# Designing an antibody Fv against a LysR family transcriptional regulator

The target is a LysR family transcriptional regulator from Burkholderiales.

Target sequence: MSTPLVRLPSLDLVRGFVAVGRRMSITLAAQDLCVTQSAVSRQVHALEAHLGVALLQRGYRKIAFTPEGERLFRVADAALHGLQDTVASLAAARERQPVTITASIGVTALWLLPRLGRLQARLPEIDLRVAANDKVLDLRAEGIDLGVRYCPRDRAPAGARPRGG

Starting heavy and light chains, each numbered sequentially from its first residue: VH: EVQLQQSGAELVRAGSSVKMSCKASGYISDDDDINWVKQRPGQGLEWIGYIELKDGNTKYNEKFKGKTTLTVDKSSSTAYMQLRSLTSEDSAVYFCARVPFTRVSIKMDYWGQGTTLTVSS VL: DISMTQGTSSLSARLGDRVTISCRASQDIKNNLNWYQQKPDGTVSLLIYYASRLFSGVPSRFSGSGSGTDYSLTISTLEQEDIATYFCQQIYDPPLTFGGGTKLEIK

Co-folded model of the target and the binder:
């Protein structure tokens, strides 16, 4: 039987816990979230209190998951990765920066141009531009077109996905 | 499978020192710890401390500071315990046990066979 | 230091009996408790970790329970090979103290 949405813990608490689990360090998690160690520790403690179980063991030389914590981390980490990927995709589309099109001439002509209309139709809120610079996405077009900025504050190329094995 | 092979029994005189070993083999990680436990005859188990195989960092039960020194040869995955200024109270079986470096749950999962130390007057 | 008390130092039971060994911590250790078996030949093995988790290869007749300060190890159906001394250990805060042990005998 699944827990109703209204009874799930706050996502802020889950984010704090996942940040700790990714680094197995409260200090490094706090750095990743740009908050204090005390704030992260409170988030984990509040999550433990909400669920009624301990998620971390803290008494040996390093923190470790409890069995419940490891089970939750696997699911929560995967869910947050999906959210992070989706948010990055949506942010890139909303940034007024046009897609910088630097590709081989063949790829651009045969693949990219036929797809621009469909892309614009699916994402009408995006400022779609074709302009040339030496910037490259997964597509290549250099050239002349319109002024393009790549301001990749968000660079998380999807390719930065950390797959190990 | 992990095996911890401890060095053989020791008979030593009071006032001297002894060094015993614990060699880990099998699926052992540099990130694992070796813990040491004392058992006097007919008595329970007493935690002495641990050493990290990777970088030799130690943690001691305060009761055993000054008595014991834990060291490691990382290349052979062998931990050592030296006991100094021996007295009859140091006569015991000494176990080593691994705590695996995993993200999940702290446990001494594999134990050595024990090294018997007898201290003569 | 957290002290661990096993209230019974020796138990006698018959083959097939259900046996329960208790362990009390001097403070809440939040399930940070492991159980070990020491056979008569001196061999020590892990049975239960985190209060109730069965270690790989340990027979299912062993189980752990409890929380807070009070914990128990149960053998549902005692077998000859279970003749041993059983120790609890807290791993909540160093020094990682053990209980005094409970020696289990047949008959």
């Amino acid at each position: 039987m699944s827990t109703p949405l209204v009874r799930l813990p706050s996502l802020d608490l889950v984010r704090g816990f996942v940040a700790v689990g990714r680094r197995m360090s409260i200090t490094l998690a706090a750095q990743d979230l740009c908050v204090t160690q005390s704030a992260v520790s409170r988030q984990v403690h509040a999550l433990e209190a909400h669920l009624g179980v301990a998620l971390l063991q803290r008494g040996y030389r390093k923190i470790a998951f409890t069995p419940e914590g490891e089970r939750l981390f696997r699911v929560a980490d995967a869910a947050l990765h999906g959210l992070q990927d989706t948010v990055a995709s949506l942010a890139a589309a909303r940034e007024r920066q046009p897609v910088t099109i630097t590709a081989s001439i063949g790829v651009t002509a045969l693949w990219l141009l036929p797809r621009l209309g469909r892309l614009q139709a699916r994402l009408p809120e995006i400022d779609l531009r074709v302009a040339a610079n030496d910037k490259v996405l997964d597509l290549r077009a250099e050239g002349i077109d319109l002024g393009v900025r790549y301001c990749p504050r968000d660079r998380a190329p999807a390719g930065a996905r950390p797959r190990g094995g | 499978e992990v095996q911890l092979q401890q060095s053989g029994a020791e008979l030593v005189r009071a006032g001297s020192s002894v060094k015993m070993s614990c060699k880990a083999s099998g699926y052992i990680s540099d990130d694992d710890d070796i813990n040491w436990v004392k058992q006097r005859p007919g008595q329970g188990l007493e935690w002495i401390g641990y050493i990290e195989l990777k970088d030799g960092n130690t943690k001691y039960n305060e009761k055993f500071k000054g008595k014991t020194t834990l060291t490691v040869d990382k290349s052979s995955s062998t931990a050592y315990m030296q006991l100094r200024s021996l007295t009859s109270e140091d006569s015991a079986v000494y176990f080593c046990a691994r705590v695996p470096f995993t993200r999940v749950s702290i446990k001494m999962d594999y134990w050595g066979q024990g090294t018997t130390l007898t201290v003569s007057s | 230091d957290i002290s661990m008390t096993q209230g019974t130092s020796s138990l006698s039971a018959r083959l097939g009996d259900r046996v329960t060994i208790s362990c009390r911590a001097s403070q809440d250790i939040k399930n940070n408790l492991n159980w070990y078996q020491q056979k008569p030949d001196g061999t020590v093995s892990l049975l239960i970790y985190y209060a109730s988790r069965l270690f790989s290869g340990v027979p299912s007749r062993f189980s752990g329970s409890g929380s807070g300060t009070d914990y128990s190890l149960t053998i549902s159906t005692l077998e000859q090979e279970d003749i041993a001394t059983y120790f609890c250990q807290q791993i909540y805060d160093p020094p990682l103290t053990f209980g005094g042990g409970t020696k289990l005998e047949i008959k």

All structures and outcomes here come from a model that predicts structure, and none has been tested by experiment.

Mutant 1. The first replacement is D to L at position 33 of the heavy chain, in CDR-H1. In the starting design, our incumbent until something beats it, D33 lies against Y60 and R61 in a loop of the target, forming a hydrogen bond with the tyrosine and a salt bridge with the arginine. Computed binding goes down sharply. The model cannot place the mutant on the target with confidence, so there are no new contacts to inspect. Leucine is close to aspartate in shape but has no charge or polar side-chain atoms, which suggests that filling the space is not enough here.

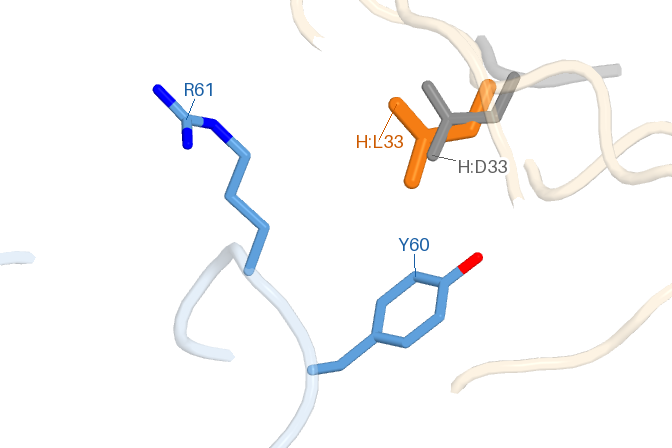
Heavy D to L at position 33 beside target Y60 and R61, with the old side chain in gray, the new one in orange and target residues in blue. Throughout, dashed lines are the polar contacts of just the one model drawn; the description keeps to bonds found in a majority of the models.

Mutant 2. Next comes Y to I at position 50 of the light chain, in CDR-L2, where the tyrosine rests against target Q57, T66 and P67. This mutant scores below the incumbent in the prediction, and its placement is uncertain. An aromatic ring offers a broad, flat face that can cover several neighbors at once. The shorter, branched isoleucine probably cannot span the same patch.

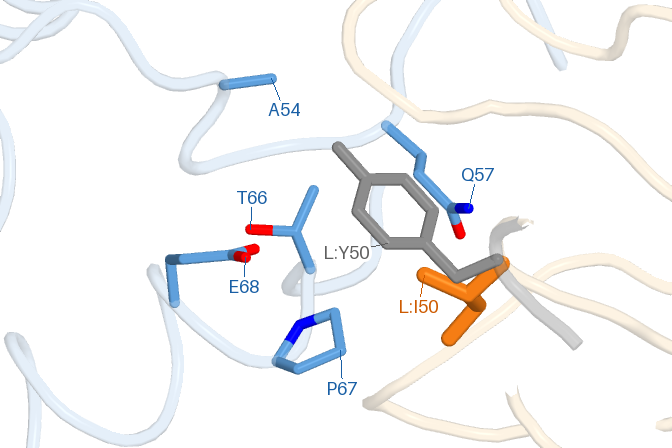
Light Y to I at position 50, with target Q57, T66 and P67 among the residues drawn.

Mutant 3. Two heavy-chain replacements arrive together: D to W at position 33 and R to M at position 103. D33 is the partner of target Y60 and R61 that we have already met. R103, in CDR-H3, hydrogen-bonds to the backbone of target G21, lies against M24 and F65, and pairs its own backbone with that of F65. The mutant comes out far behind in the prediction, with no reliable binding geometry. Tryptophan removes the acid and adds much bulk, while methionine keeps a long chain but loses arginine's hydrogen-bond donors. Either could hurt, and since losing D33 is already costly, we learn little about R103 itself.

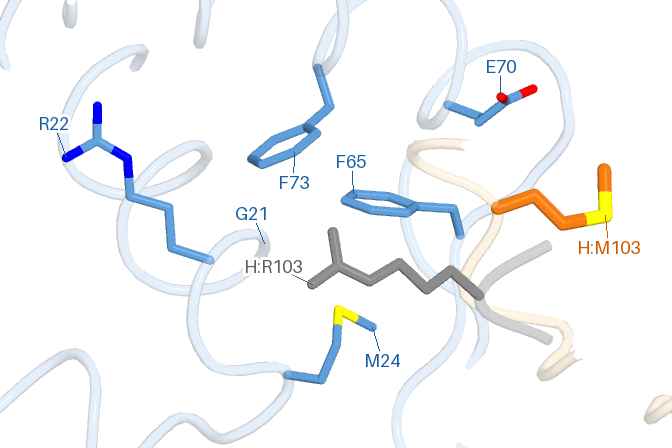
Heavy R to M at position 103, shown with target residues including G21, M24 and F65.

Mutant 4. The replacement is D to A at heavy position 33, trimming the side chain that bonds to target Y60 and R61 to a methyl group. Computed binding goes down, plainly though less steeply than with leucine, and the model again settles on no trustworthy arrangement. Alanine is too small to crowd anything, so the missing carboxylate is the likelier cause.

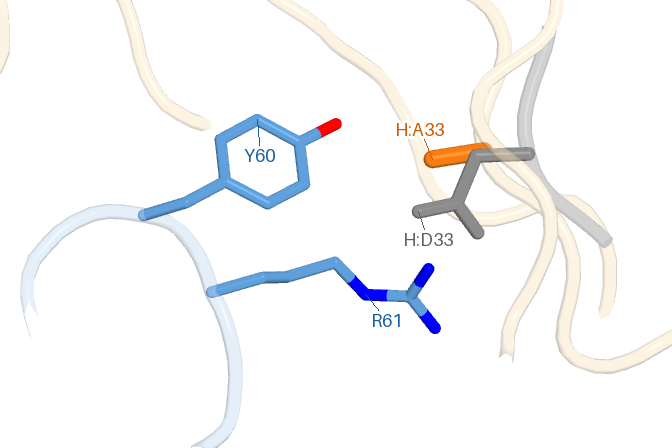
Heavy D to A at position 33, next to target Y60 and R61.

Mutant 5. This mutant combines Y to I at position 50 with F to M at position 101, both in the heavy chain. Heavy Y50, in CDR-H2, leans on target Y60 and R61, and F101, in CDR-H3, leans on K62. The pair comes out behind in the prediction and cannot be docked with confidence. Rings make good surfaces for a tyrosine and for the long side chains of arginine and lysine, so losing them may loosen the hold on this loop. We cannot say which replacement is responsible.

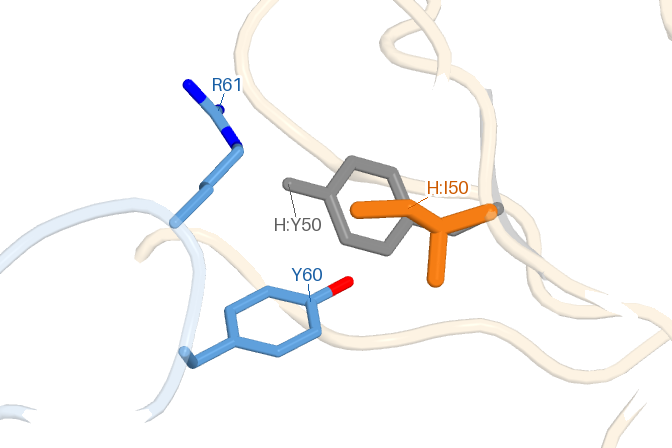
Heavy Y to I at position 50 near target Y60 and R61, with the mutant laid onto the earlier design's pose.

Mutant 6. Here the replacement is D to S at heavy position 33, putting a small hydroxyl-bearing residue where the acid meets target Y60 and R61. In the prediction it scores far below the incumbent, and its position on the target is unresolved. Serine can form hydrogen bonds, but it is shorter and uncharged. Hydrophobic, small and polar substitutes have all lost, so the best inference is that this site needs a negative charge facing R61. Why alanine suffers less than serine is unclear.

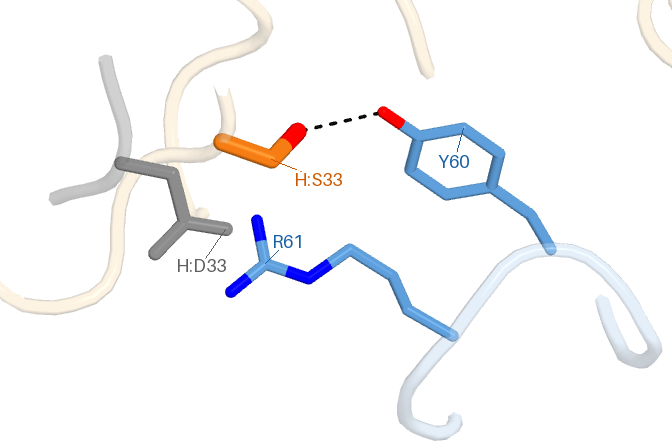
Heavy D to S at position 33, alongside target Y60 and R61.

Mutant 7. In CDR-L3 we have Y to D at light position 92, where the tyrosine only grazes target G59. Computed binding goes up, and this mutant becomes the incumbent. The aspartate also just brushes G59, and elsewhere light R53 loses a salt bridge to target E68. These contacts do not explain the gain. An acid may suit the neighborhood of a target segment carrying R58, R61 and K62, but D92 forms no salt bridge that would confirm the idea.

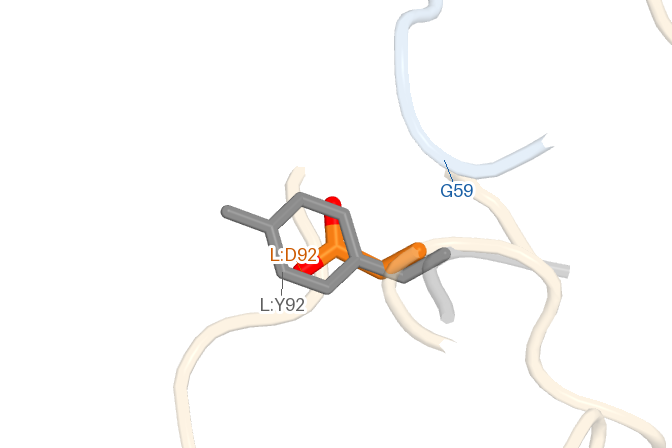
Light Y to D at position 92, near target G59.

Mutant 8. With light D92 in place, the next replacement is V to T at heavy position 104, a CDR-H3 residue lying against E70 on a target helix. The mutant comes out ahead in the prediction, so T104 is carried forward too. Threonine keeps the contact with E70, and the salt bridge between light R53 and target E68 returns. Meanwhile heavy R103 loses its backbone pairing with target F65, and heavy S105 loses its backbone hydrogen bond to target Q57. Threonine is nearly valine's shape, with a hydroxyl in place of one methyl group. That plausibly makes it a better neighbor for a charged glutamate, although no hydrogen bond between them appears.

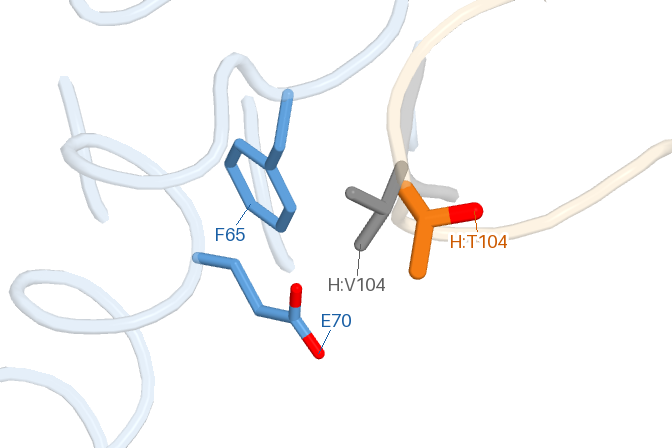
Heavy V to T at position 104, with target F65 and E70.

Mutant 9. The replacements are S to Y at heavy position 105 and D to T at light position 92. In the incumbent, S105 hydrogen-bonds to the backbone of target F65 through both its own backbone and its hydroxyl, while D92 has only its glancing contact with G59. Computed binding goes down a long way, and no dependable complex emerges. A tyrosine may not fit where serine tucks against the target's strand. The mutant also gives up the helpful aspartate, however, so the blame cannot be assigned.

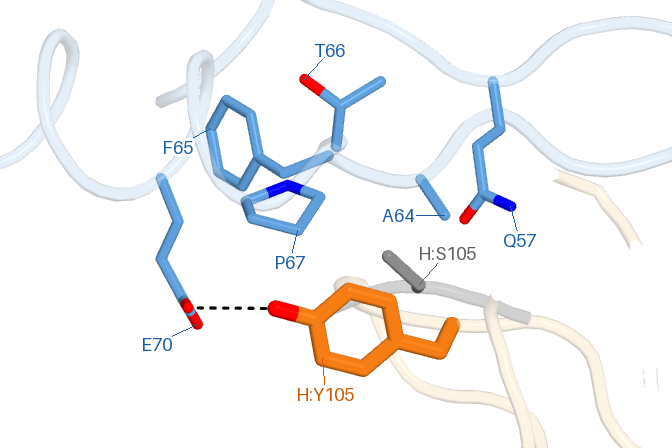
Heavy S to Y at position 105, with target residues including Q57, A64 and F65.

Mutant 10. The replacement is P to H at heavy position 100, a CDR-H3 residue with no lasting contact with the target. The mutant falls far behind the incumbent in the prediction, and the model is unsure where it sits. No lost side-chain contact accounts for this. Proline restricts the backbone, so the effect may run through the shape of CDR-H3, at least in this sequence background.

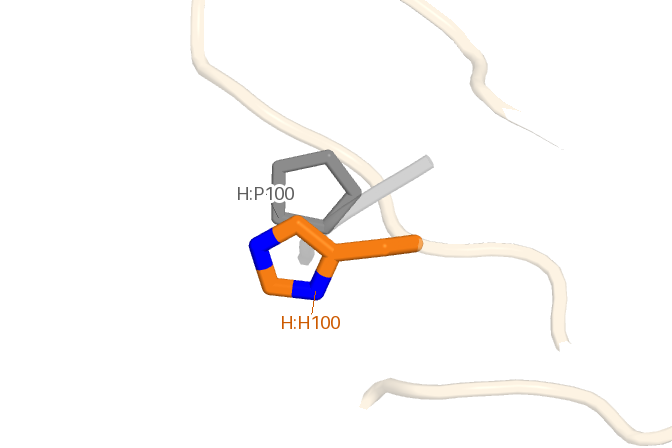
Heavy P to H at position 100, with no target residue near enough to draw.

Mutant 11. In CDR-L1, the replacement N to G at light position 32 removes a side chain that hydrogen-bonds to target Q57. The prediction scores it below the incumbent. Glycine hardly reaches Q57, and although heavy R103 regains its backbone pairing with target F65, that does not make up the difference. Asparagine and glutamine amides can each donate and accept hydrogen bonds, and losing this match is the probable cost.

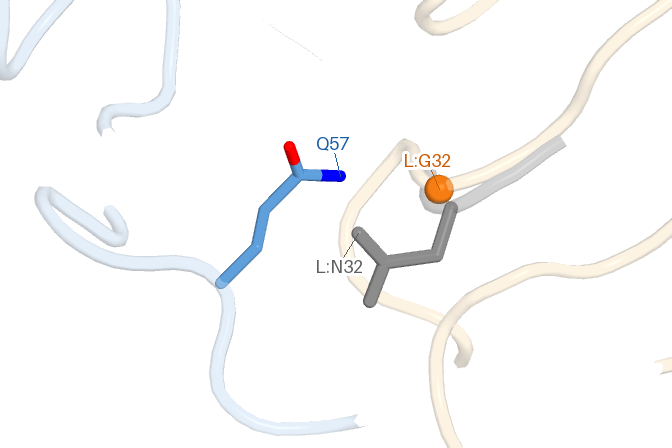
Light N to G at position 32, facing target Q57.

Mutant 12. Both replacements are in the light chain: K to Y at position 30, in CDR-L1, and D to E at position 93, in CDR-L3. Neither original residue touches the target consistently. Computed binding goes down steeply. Y30 makes no steady contact either, and the longer E93 merely skims target G59. The contacts leave so large a drop unexplained, and the two effects cannot be separated.

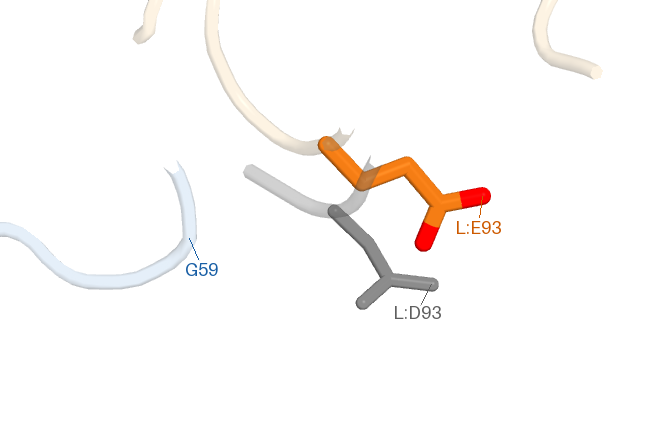
Light D to E at position 93, near target G59.

Mutant 13. The replacement is F to P at heavy position 101, whose ring rests on target K62. Computed binding stays about level, and the incumbent is kept. Proline makes no lasting contact, but its neighbor, heavy T102, now lies against K62 and forms a backbone hydrogen bond with the backbone of target F65. The loop seems to compensate, which suggests that this ring is dispensable when a neighbor can take over.

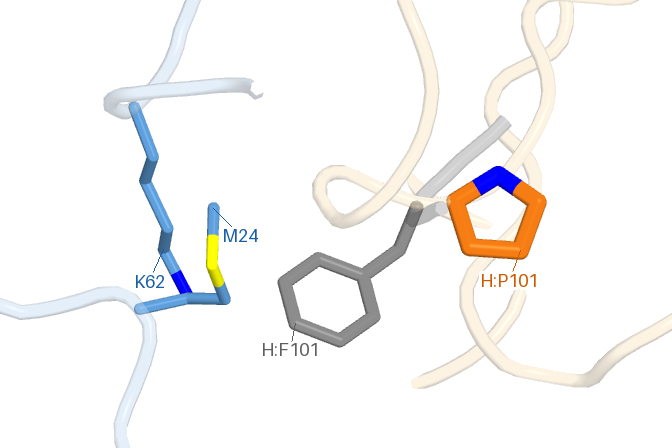
Heavy F to P at position 101, with target M24 and K62.

Mutant 14. This mutant carries I to L at light position 91 and D to Y at light position 92, the latter restoring the starting residue. I91 lightly touches target Q57, G59 and Y60, and D92 grazes G59. The mutant scores far below the incumbent in the prediction and has no well-defined placement. Undoing the earlier gain at position 92 probably contributes. Leucine's different branching could also disturb the fit of CDR-L3, but it is not tested alone.

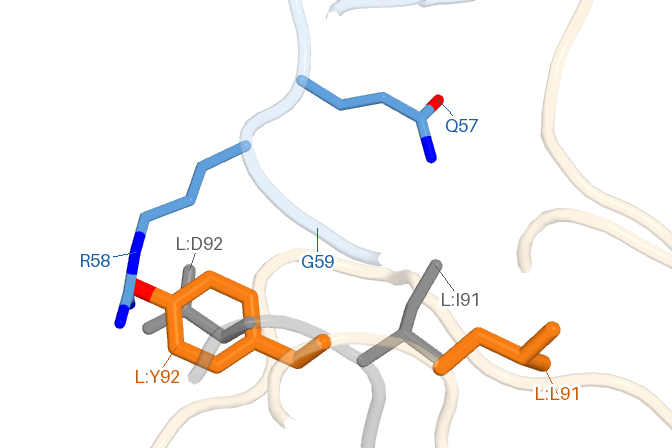
Light I to L at position 91 and D to Y at position 92, with target Q57, R58 and G59.

Mutant 15. Two prolines are exchanged, by P to H at heavy position 100 and P to L at light position 94. Heavy P100 has no regular contact with the target, and light P94, in CDR-L3, barely meets G59. Computed binding goes far down, and the model finds no convincing way to dock the mutant. Both loops may lose some of their preset shape. The histidine alone already gives a large drop, so this says little about L94.

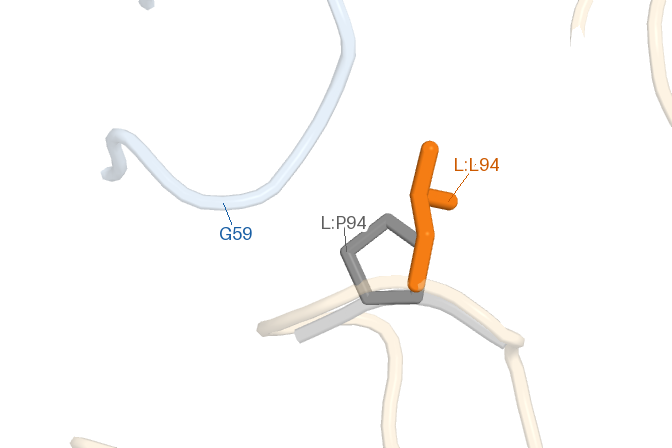
Light P to L at position 94 near target G59, with the mutant laid onto the earlier design's pose.

Mutant 16. Here P to H at heavy position 100 is paired with K to Y at light position 30. Neither old residue has a steady contact with the target. The mutant comes out far ahead in the prediction and becomes the incumbent. H100 and Y30 do not engage the target steadily either, but other contacts shift. Heavy D31 now lies against target K62, heavy F101 reaches Y60, and heavy R103 recovers its backbone pairing with F65. Heavy D33 no longer packs closely against Y60 and R61, though it keeps its hydrogen bond and salt bridge, and heavy N35 loses a hydrogen bond to Y60. Each replacement has appeared before only in mutants that lost badly, so the gain seems to depend on the combination. An indirect reshaping of the loops is plausible, but the contacts do not reveal how it would work.

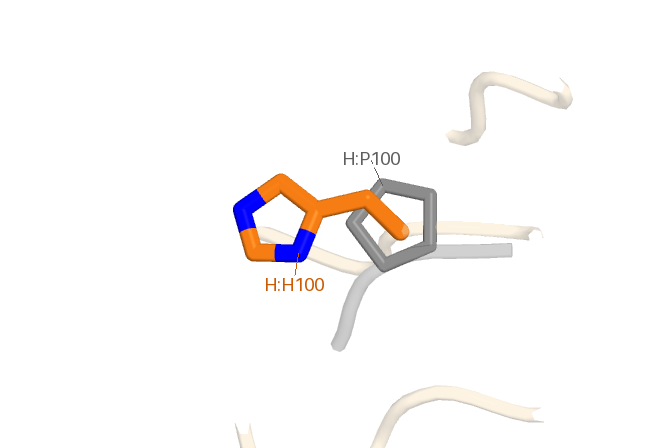
Heavy P to H at position 100, with the earlier binder laid onto this mutant's pose and no target residue close enough to draw.

Mutant 16 is the best design overall, with a confidently modelled interface and computed binding far above that of the start. It carries H100 and T104 in the heavy chain, and Y30 and D92 in the light chain.

Final sequences: VH: EVQLQQSGAELVRAGSSVKMSCKASGYISDDDDINWVKQRPGQGLEWIGYIELKDGNTKYNEKFKGKTTLTVDKSSSTAYMQLRSLTSEDSAVYFCARVHFTRTSIKMDYWGQGTTLTVSS VL: DISMTQGTSSLSARLGDRVTISCRASQDIYNNLNWYQQKPDGTVSLLIYYASRLFSGVPSRFSGSGSGTDYSLTISTLEQEDIATYFCQQIDDPPLTFGGGTKLEIK

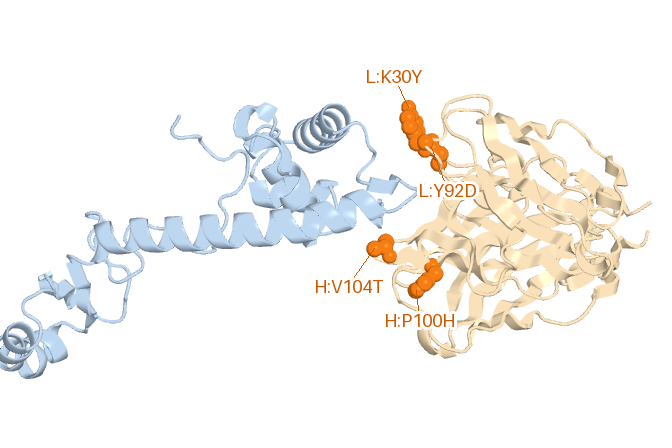
The whole final complex, with the target in pale blue, the binder in pale orange and the side chains that differ from the start as orange spheres.

The predictions favor a binder that surrounds the target's Y60 and R61. Heavy D33 is the clearest requirement, an acid that bonds to both, and heavy E52 also forms a salt bridge with R61. Aromatic and hydrophobic side chains enclose Y60: heavy Y50, V99 and F101, and light I91, P94 and L96. Most of these are not tested singly, and F101 appears replaceable.

Along the neighboring strands, the predictions favor an amide at light position 32 for target Q57 and an aromatic ring at light position 50 over Q57 and T66. In the final model, heavy R103 bonds to the backbones of target G21 and F65. At the edges, threonine is preferred to valine at heavy position 104, beside target E70, and aspartate to tyrosine at light position 92.

The predictions argue against neutralizing heavy D33, stripping the side chain from light N32 or trading light Y50 for isoleucine. Less certainly, they discourage bulk at heavy position 105. They favor heavy H100 only together with light Y30, so even loop residues that make no steady contact with the target are best judged in combination.